# Residue replacements in a minibinder against CheA

The target is the chemotaxis sensor kinase CheA from Bradyrhizobium, possibly a single domain of it.

Target sequence: MDDLLREFLTESSESLDTVDNQLVQFEQDPNNAKILDNIFRLVHTIKGTCGFLGLPRLEALAHAGETLMGKFRDGMPVKAEAVTLILSSIDRIKEILARLGRPRPNPRATTAI

Starting minibinder: SEERVLRERELGDGDLYVALIEKSPGKYRLVIIVREDDEEFEFTVEIKSEDPGIVELLREFVEELQ

Here is the predicted structure of the unmutated complex.
Amino acid sequence: MDDLLREFLTESSESLDTVDNQLVQFEQDPNNAKILDNIFRLVHTIKGTCGFLGLPRLEALAHAGETLMGKFRDGMPVKAEAVTLILSSIDRIKEILARLGRPRPNPRATTAI
Amino acid sequence: SEERVLRERELGDGDLYVALIEKSPGKYRLVIIVREDDEEFEFTVEIKSEDPGIVELLREFVEELQ
């Protein structure tokens, strides 16, 4: 399980880096279908990972981002600031997933059941 | 001038809290507090935009939380 999460975080970070590199182009062409689809897929994958790991609050946050990205993909006029919010939230979710995948400060108390 | 809460939601018995705050015209803050696996995480995102439609999109993001 920890290895699967680690692989996911590595792949998600590479996807996020790719999206970050495209942000200048995105500001010039915010309806670029390739960039929007890449962002949607990244958010969708993170949502699915949160659900698979049983993290419903993080899943809800990713879901809100996914829903808005889906509307942009489907033709709603894109606002770059909203996309930036979504990407910032996704990056924070990744950070939380990485922290939850580490040994807790007192793992014996948490895993006694 | 005083900050104004445009939208505020609390979900899951307080495990997810979100507030959209207007600091001044064109300057917004989104505060998200998540409690998961007995840990608490706080996110603050600052948004600067003169686009009059941005507030509705930010509200929509908050409303989609479930």
């Amino acid at each position: 399980m920890d290895d699967l999460l680690r692989e996911f975080l590595t792949e998600s970070s590479e996807s996020l880096d790719t999206v970050d590199n495209q942000l200048v182009q995105f500001e010039q062409d915010p309806n670029n279908a390739k960039i929007l689809d890449n962002i949607f897929r990244l958010v969708h994958t993170i949502k699915g990972t949160c659900g698979f790991l049983g993290l419903p609050r993080l899943e809800a946050l990713a879901h809100a981002g996914e829903t808005l990205m889906g509307k942009f993909r489907d033709g709603m006029p894109v606002k770059a600031e909203a996309v930036t919010l979504i990407l910032s939230s996704i990056d924070r979710i990744k950070e939380i997933l990485a922290r939850l995948g580490r040994p807790r400060p007192n793992p014996r108390a948490t895993t006694a059941i | 001038s005083e900050e104004r809460v445009l939208r505020e939601r609390e979900l899951g018995d307080g495990d997810l809290y979100v507030a959209l705050i207007e600091k001044s015209p064109g300057k917004y803050r989104l505060v998200i507090i998540v409690r998961e696996d007995d840990e608490e995480f706080e996110f603050t995102v600052e948004i600067k935009s003169e686009d009059p439609g941005i507030v509705e999109l930010l509200r929509e993001f908050v409303e989609e939380l479930q």

All structures and binding outcomes described here are predictions, with no affinity measurement behind them.

Step 1. L30H/E36R/F41L alters the binder's third and fourth strands. Leu30 rests on target Leu85, Glu36 hydrogen-bonds to the backbone of target Arg57 and Leu58, and Phe41 covers target Ile96, Arg99 and Leu100. Computed binding goes down sharply, and the starting design remains the reference, the best design so far. The variant cannot be placed reliably, though arginine is probably a poor substitute for a carboxylate accepting backbone hydrogen bonds.

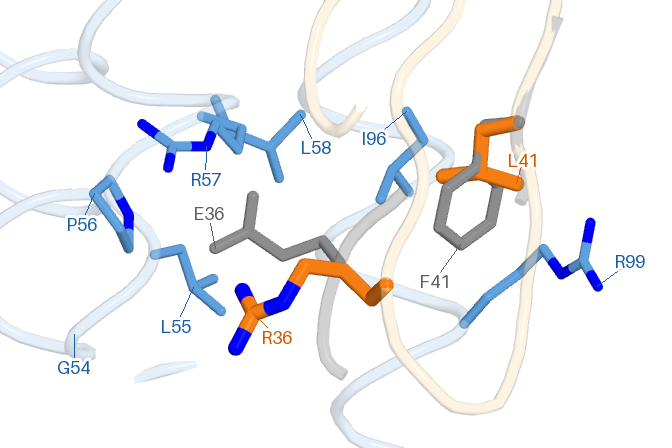
E36R and F41L overlaid on the reference pose near target Arg57, Leu58, Ile96 and Arg99, with old side chains gray, new ones orange and target residues blue. Here and below, any dashes link polar atoms that lie close in one sampled model; the discussion ignores those that don't recur across predictions.

Step 2. S49H/D51H/Q66M changes binder loop positions. Ser49 hydrogen-bonds to target Glu81, Asp51 forms a salt bridge with target Lys79, and Gln66 grazes target Ala60. The variant comes out far behind in the prediction. No dependable pose emerges; disruption of the polar pairings is a plausible cause.

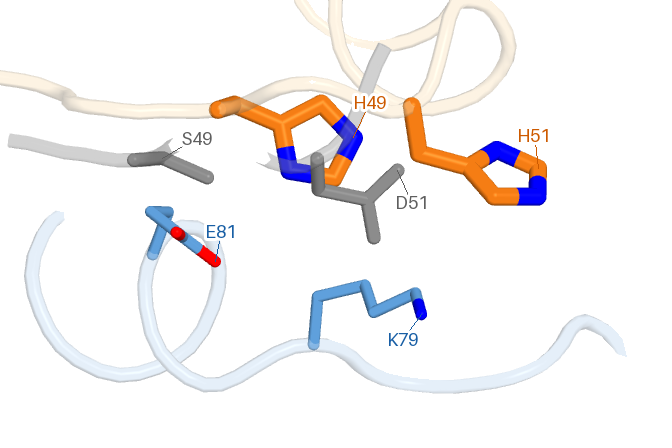
S49H and D51H beside target Lys79 and Glu81.

Step 3. R35N/S49L/L58A replaces binder Ser49 again, along with Arg35 and Leu58, which only brush target Arg57 and Leu85, respectively. Computed binding drops a long way. None of the new side chains holds a steady contact. Leucine cannot reproduce the serine's hydrogen bond, and alanine may weaken the packing of the binder's helix, but these effects are not separated.

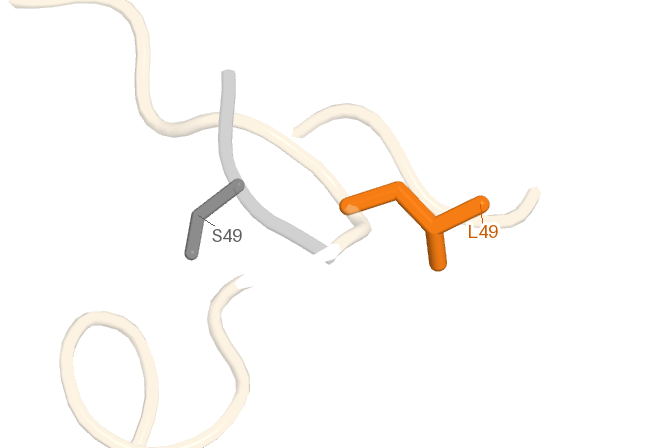
S49L, with the old binder overlaid on the new pose and no target residue near enough to draw.

Step 4. In D15E/R35V/I54V, Asp15 on the binder's second strand is salt-bridged to target Arg57, Arg35 skims the same residue, and helical Ile54 leans on target Glu81. This design comes out ahead in the prediction and becomes the reference. Glu15 keeps the bridge, Val35 has no steady partner, and Val54 meets target Lys79 as well as Glu81. Binder Leu16 also gains contact with target Arg57. The fit may be better, though no single replacement can be credited.

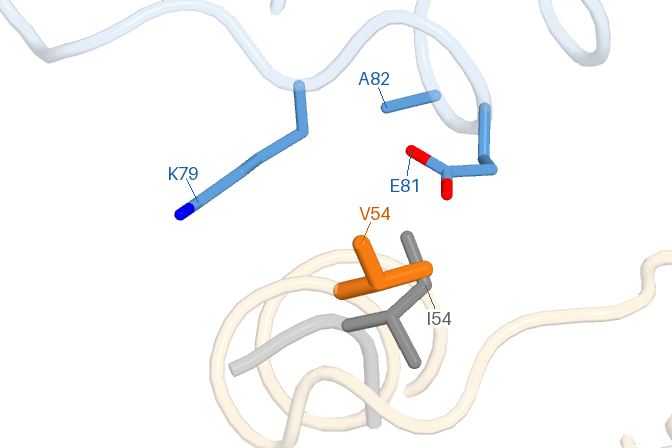
I54V near target Lys79, Glu81 and Ala82.

Step 5. L16W/V54D enlarges binder Leu16, which lies against target Arg57, and puts a charge in place of Val54, next to target Lys79 and Glu81. Computed binding goes down steeply. Trp16 extends to target Ala60, but Asp54 sits close to the like-charged Glu81. Repulsion probably contributes, and binder Ile32 and Val34 also lose their hold on target Leu61 and Leu58.

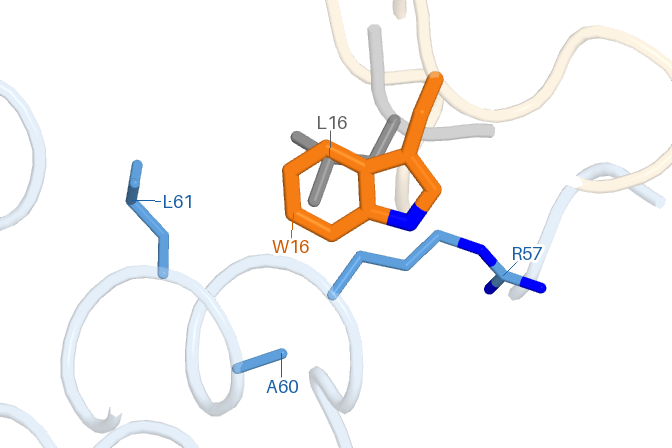
L16W with target Arg57, Ala60 and Leu61.

Step 6. I32M/F41L keeps both binder positions hydrophobic. Ile32 contacts target Leu61, while Phe41 spans target Ile96 and Arg99. The prediction puts the variant far behind. Met32 still reaches Leu61, but Leu41 retains only Ile96. The shorter reach at 41, or the loss of a strand-favoring, beta-branched residue at 32, may be responsible.

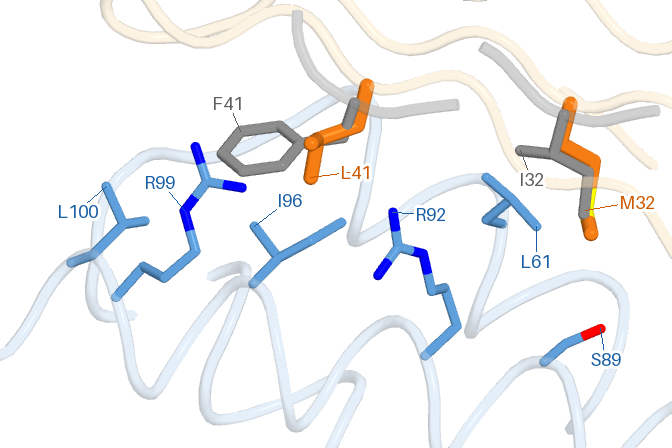
I32M and F41L facing target Leu61, Ile96 and Arg99.

Step 7. L30F/F41R replaces binder Leu30, on target Leu85, and Phe41, on target Ile96 and Arg99. Computed binding is about level, and the reference stands. Phe30 keeps the Leu85 contact. Arg41 packs against Arg99 despite the positive charges of that residue and target Arg92. Its long aliphatic stem may partly stand in for the ring, or Phe30 may offset a loss.

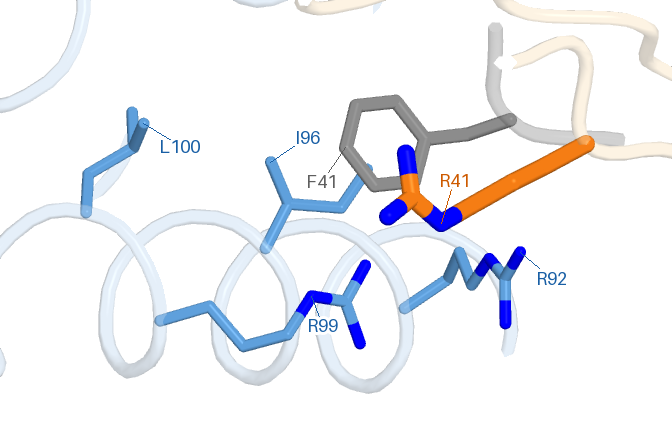
F41R among target Arg92, Ile96, Arg99 and Leu100.

Step 8. F41Y/E60D/L65E adds a hydroxyl to binder Phe41, over target Ile96 and Arg99, shortens Glu60, which pairs with target Lys71, and replaces Leu65, on target Leu61. The variant falls far behind in the prediction. Tyr41 keeps only Ile96, Asp60 loses the salt bridge, and Glu65 merely grazes target His63. Trading hydrophobic packing at 65 for a charge is a likely cost.

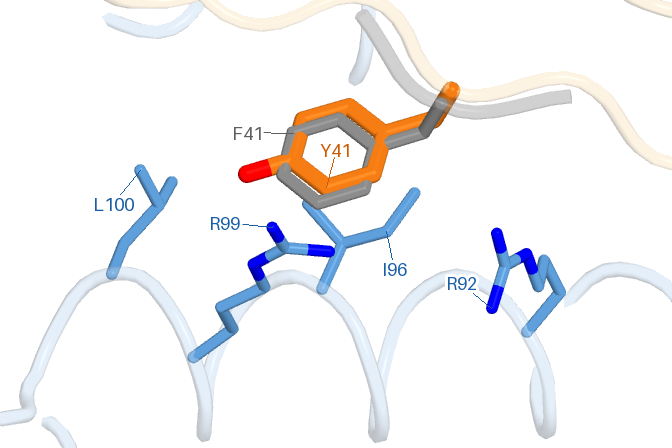
F41Y near target Arg92, Ile96, Arg99 and Leu100.

Step 9. D37Q/E60D changes binder loop residue Asp37, salt-bridged to target Arg104, and Glu60, bridged to target Lys71. Computed binding hardly moves, and neither replacement is kept. Both bridges disappear, while Gln37 settles against target Leu55 and binder Glu36 gains a hydrogen bond to the backbone of target Leu58. The bridges appear either dispensable or compensated, suggesting that E60D alone does not explain step 8.

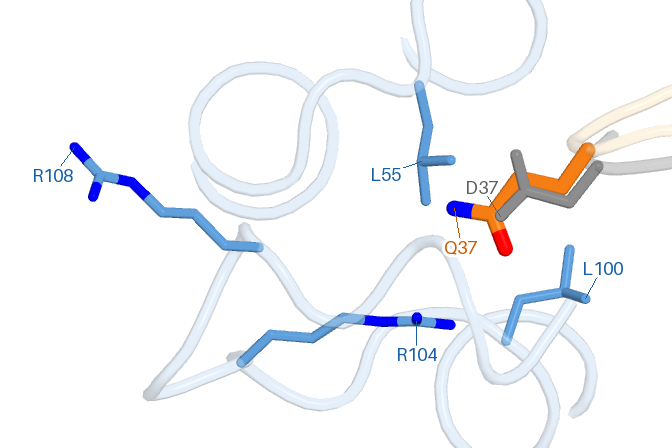
D37Q with target Leu55, Leu100 and Arg104.

Step 10. I32A/F41P/Q66F replaces binder Ile32, on target Leu61, Phe41, on target Ile96 and Arg99, and the terminal Gln66, which brushes target Ala60 and His63. There is a large fall in computed binding. The pose is too uncertain to assign contacts. Proline lacks a backbone NH and probably disturbs the strand, while alanine removes hydrophobic bulk.

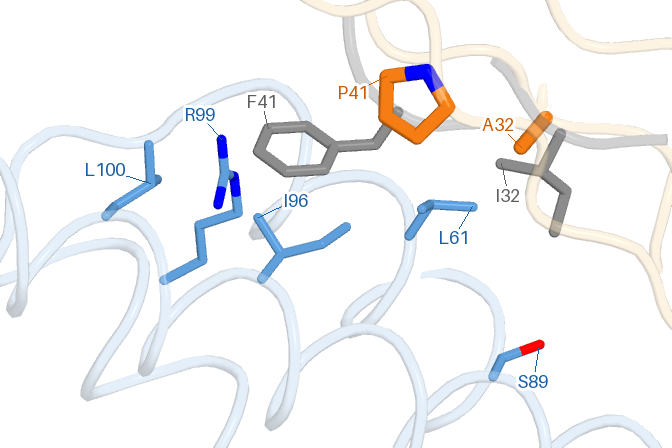
I32A and F41P overlaid on the reference pose near target Leu61, Ile96 and Arg99.

Step 11. F41L/D51Q/F61Y changes binder Phe41, on target Ile96 and Arg99, Asp51, paired with target Lys79, and helical Phe61, nestled among target Leu61, Ala64, Gly65 and Leu85. The design comes out behind in the prediction. Leu41 contacts target Arg92, Ile93 and Ile96, Gln51 gives up the salt bridge, and Tyr61 keeps the same neighbors. The lost charge pair or a hydroxyl in nonpolar surroundings could account for the decline.

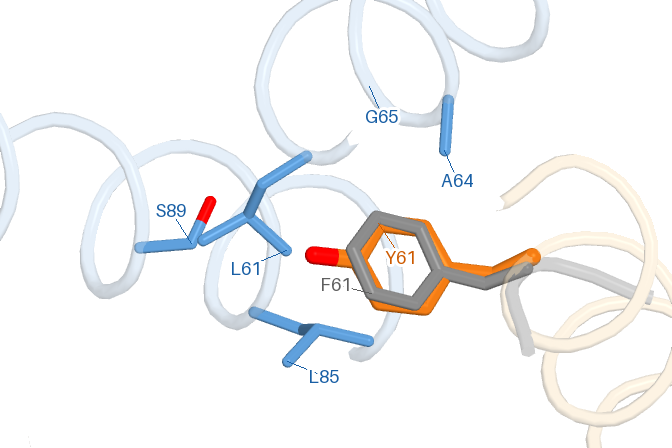
F61Y among target Leu61, Ala64, Gly65 and Leu85.

Step 12. I32T/F41H/L58W puts polar residues at binder Ile32, on target Leu61, and Phe41, on target Ile96 and Arg99, and enlarges binder Leu58, at the edge of target Leu85. Computed binding goes down heavily. Thr32 and His41 still touch Leu61 and Ile96, but Trp58 finds no steady partner. The polar groups probably suit this hydrophobic surface poorly, and tryptophan may crowd the binder's own fold.

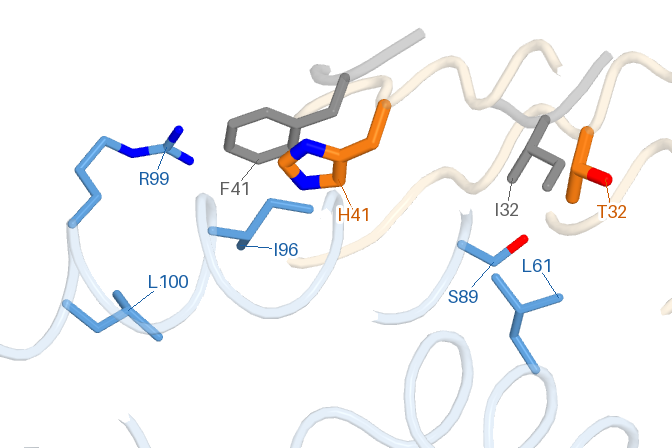
I32T and F41H opposite target Leu61, Ile96 and Arg99.

Step 13. L30A/V54P replaces binder Leu30, against target Leu85, and Val54, against target Lys79 and Glu81. In the prediction this pair lands far behind. Ala30 scarcely reaches Leu85, and Pro54 only skims Glu81. Reduced packing at both sites is the likely reason, perhaps with distortion of the helix's first turn.

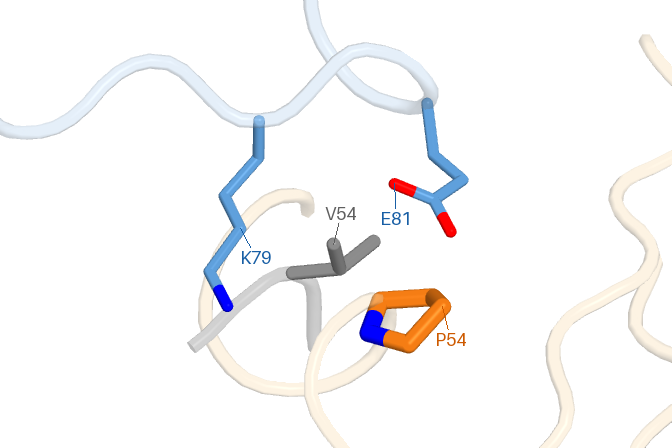
V54P beside target Lys79 and Glu81.

Step 14. D37M/E64N removes acidic side chains from the binder: Asp37 bridges to target Arg104, and helical Glu64 lightly touches target His63. Computed binding goes up, making this the new reference. Met37 lies against target Met1, Leu55 and Leu100, Asn64 meets target Ala64 and Thr67, and binder Glu36 gains the backbone hydrogen bond to target Leu58. Covering nonpolar surface may be worth more than the salt bridge, although either replacement could supply the gain.

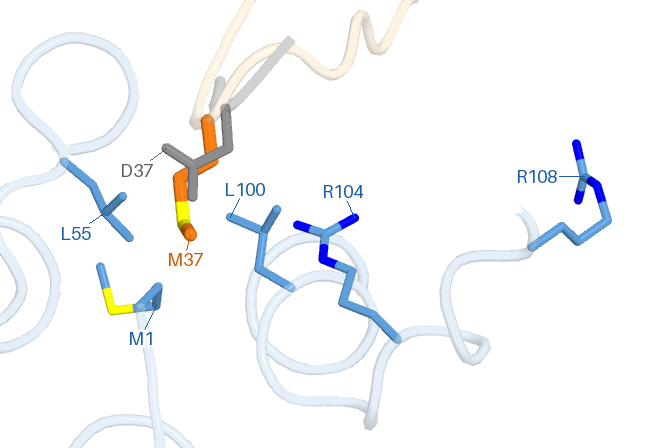
D37M near target Met1, Leu55, Leu100 and Arg104.

Step 15. D51M/G53Q/F61W alters binder Asp51, salt-bridged to target Lys79, Gly53, which grazes that lysine, and Phe61, now on target Ala64, Gly65, Leu68 and Leu85. The variant comes out far behind in the prediction. Met51 touches Lys79 without pairing charges, Gln53 stays marginal, and Trp61 exchanges Gly65 and Leu68 for target Leu61. As in step 11, the missing carboxylate and the larger ring are both plausible causes.

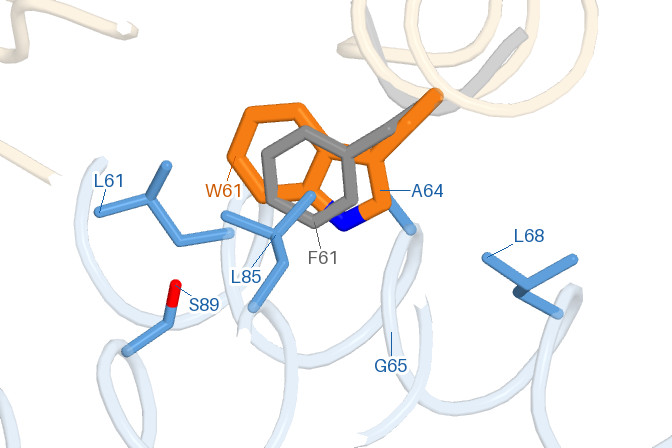
F61W among target Leu61, Ala64, Gly65, Leu68 and Leu85.

Step 16. F41Y/E42D/L57F changes binder Phe41, on target Ile96, Arg99 and Leu100, Glu42, which brushes target Arg92, and helical Leu57, on target Phe72, Lys79 and Ala82. Computed binding goes down by a wide margin. Tyr41 loses Leu100, and Asp42 makes a backbone hydrogen bond with Arg92. Phe57 instead contacts target Leu68, Glu81, Ala82 and Leu85, while binder Phe61 loses target Gly65 and Leu68. The neighboring rings may compete for space.

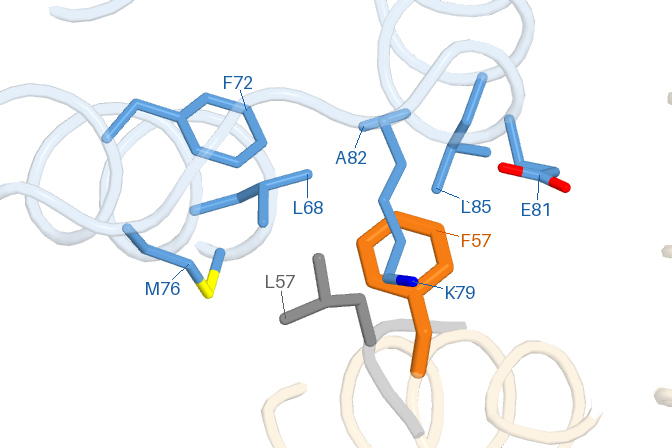
L57F with target Leu68, Phe72, Lys79, Ala82 and Leu85.

Step 17. R59K/L65V replaces binder Arg59, a helix residue with no steady target contact, and Leu65, which rests on target Leu61 and Ala64. The prediction puts this design ahead, and it becomes the reference. Lys59 likewise has no steady partner, Val65 sits on target Ala60 and Ala64, and binder Ser49 loses its hydrogen bond to target Glu81. Compact valine may fit the alanine surface better, though an indirect effect of Lys59 is possible.

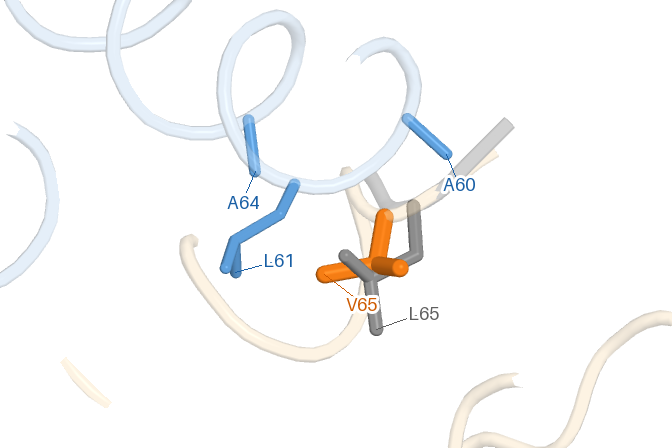
L65V against target Ala60, Leu61 and Ala64.

Step 18. E15D/K48E returns binder Glu15, paired with target Arg57, to aspartate and reverses the charge of Lys48, which skims target Glu81. Computed binding is essentially unchanged, so the reference is retained. Asp15 preserves the salt bridge and Glu48 stays peripheral. Either acid appears adequate at position 15.

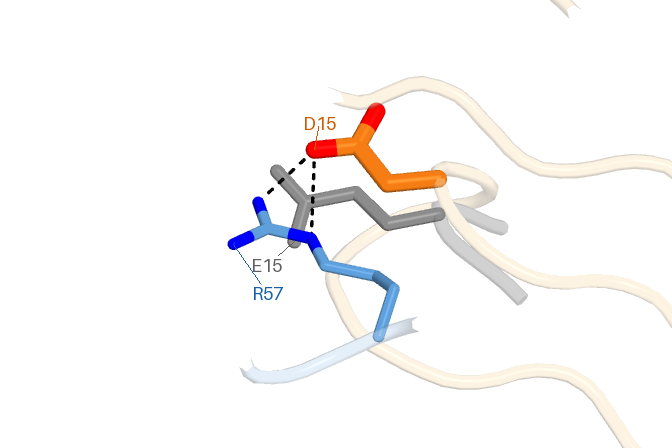
E15D beside target Arg57.

Step 19. E15I/E39D replaces binder Glu15, the salt-bridge partner of target Arg57, and Glu39, which just reaches target Leu100. The variant comes out behind in the prediction. Ile15 touches Arg57 without the bridge, and Asp39 remains marginal. Binder Glu36 now pairs with Arg57, but binder Leu30, Leu57 and Phe61 lose some packing. An acid at 15 may help hold the binder in position.

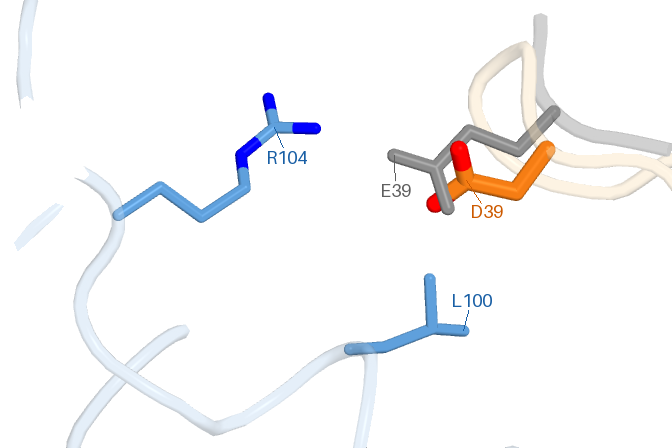
E39D near target Leu100 and Arg104.

The best design overall is the reference from step 17, which carries D15E/R35V/D37M/I54V/R59K/E64N/L65V. It comes out far ahead of the starting design in the prediction, and its interface is modelled with confidence.

Final minibinder: SEERVLRERELGDGELYVALIEKSPGKYRLVIIVVEMDEEFEFTVEIKSEDPGVVELLKEFVENVQ

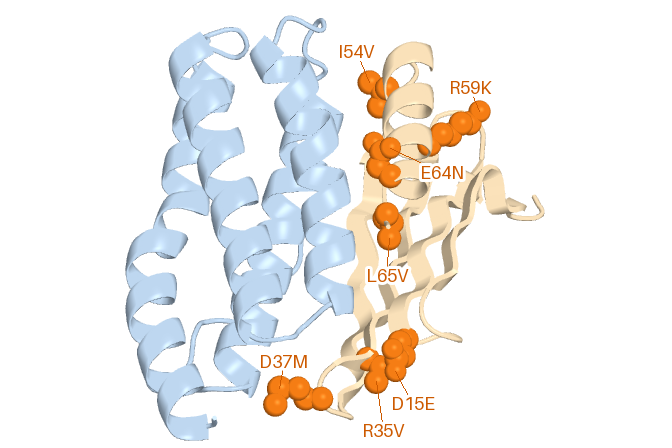
The final complex, with the target pale blue, the binder pale orange and side chains that differ from the start as orange spheres.

The predictions favor a binder that covers the target's hydrophobic helical surface with both its sheet and its helix. On the sheet, Leu30, Ile32, Val34, Phe41, Phe43 and Val45 cover target Leu58, Leu61, Leu85 and Ile96. Along the helix and just beyond it, the favored side chains are leucine at 57 against target Leu68 and Phe72, phenylalanine at 61 over target Ala64 and Gly65, neutral asparagine at 64 and compact valine at 65. Methionine at 37 extends the nonpolar contact to target Leu55 and Leu100.

Around this core, the predictions favor an acid at binder position 15 for target Arg57, Glu36 for the backbone of target Arg57 and Leu58, Asp51 for target Lys79, and small, uncharged Ser49 and Val54 beside target Glu81. Salt bridges to target Lys71 and Arg104 seem less important.

Because every step combines replacements, the warnings for individual binder positions are inferences. The predictions disfavor alanine at 30, small or polar residues at 32, proline at 41 or 54, an acid at 54 or 65, and bulkier side chains at 49, 57 or 61. Phenylalanine is the safest choice at 41, where only arginine, accompanied by Phe30, leaves computed binding level.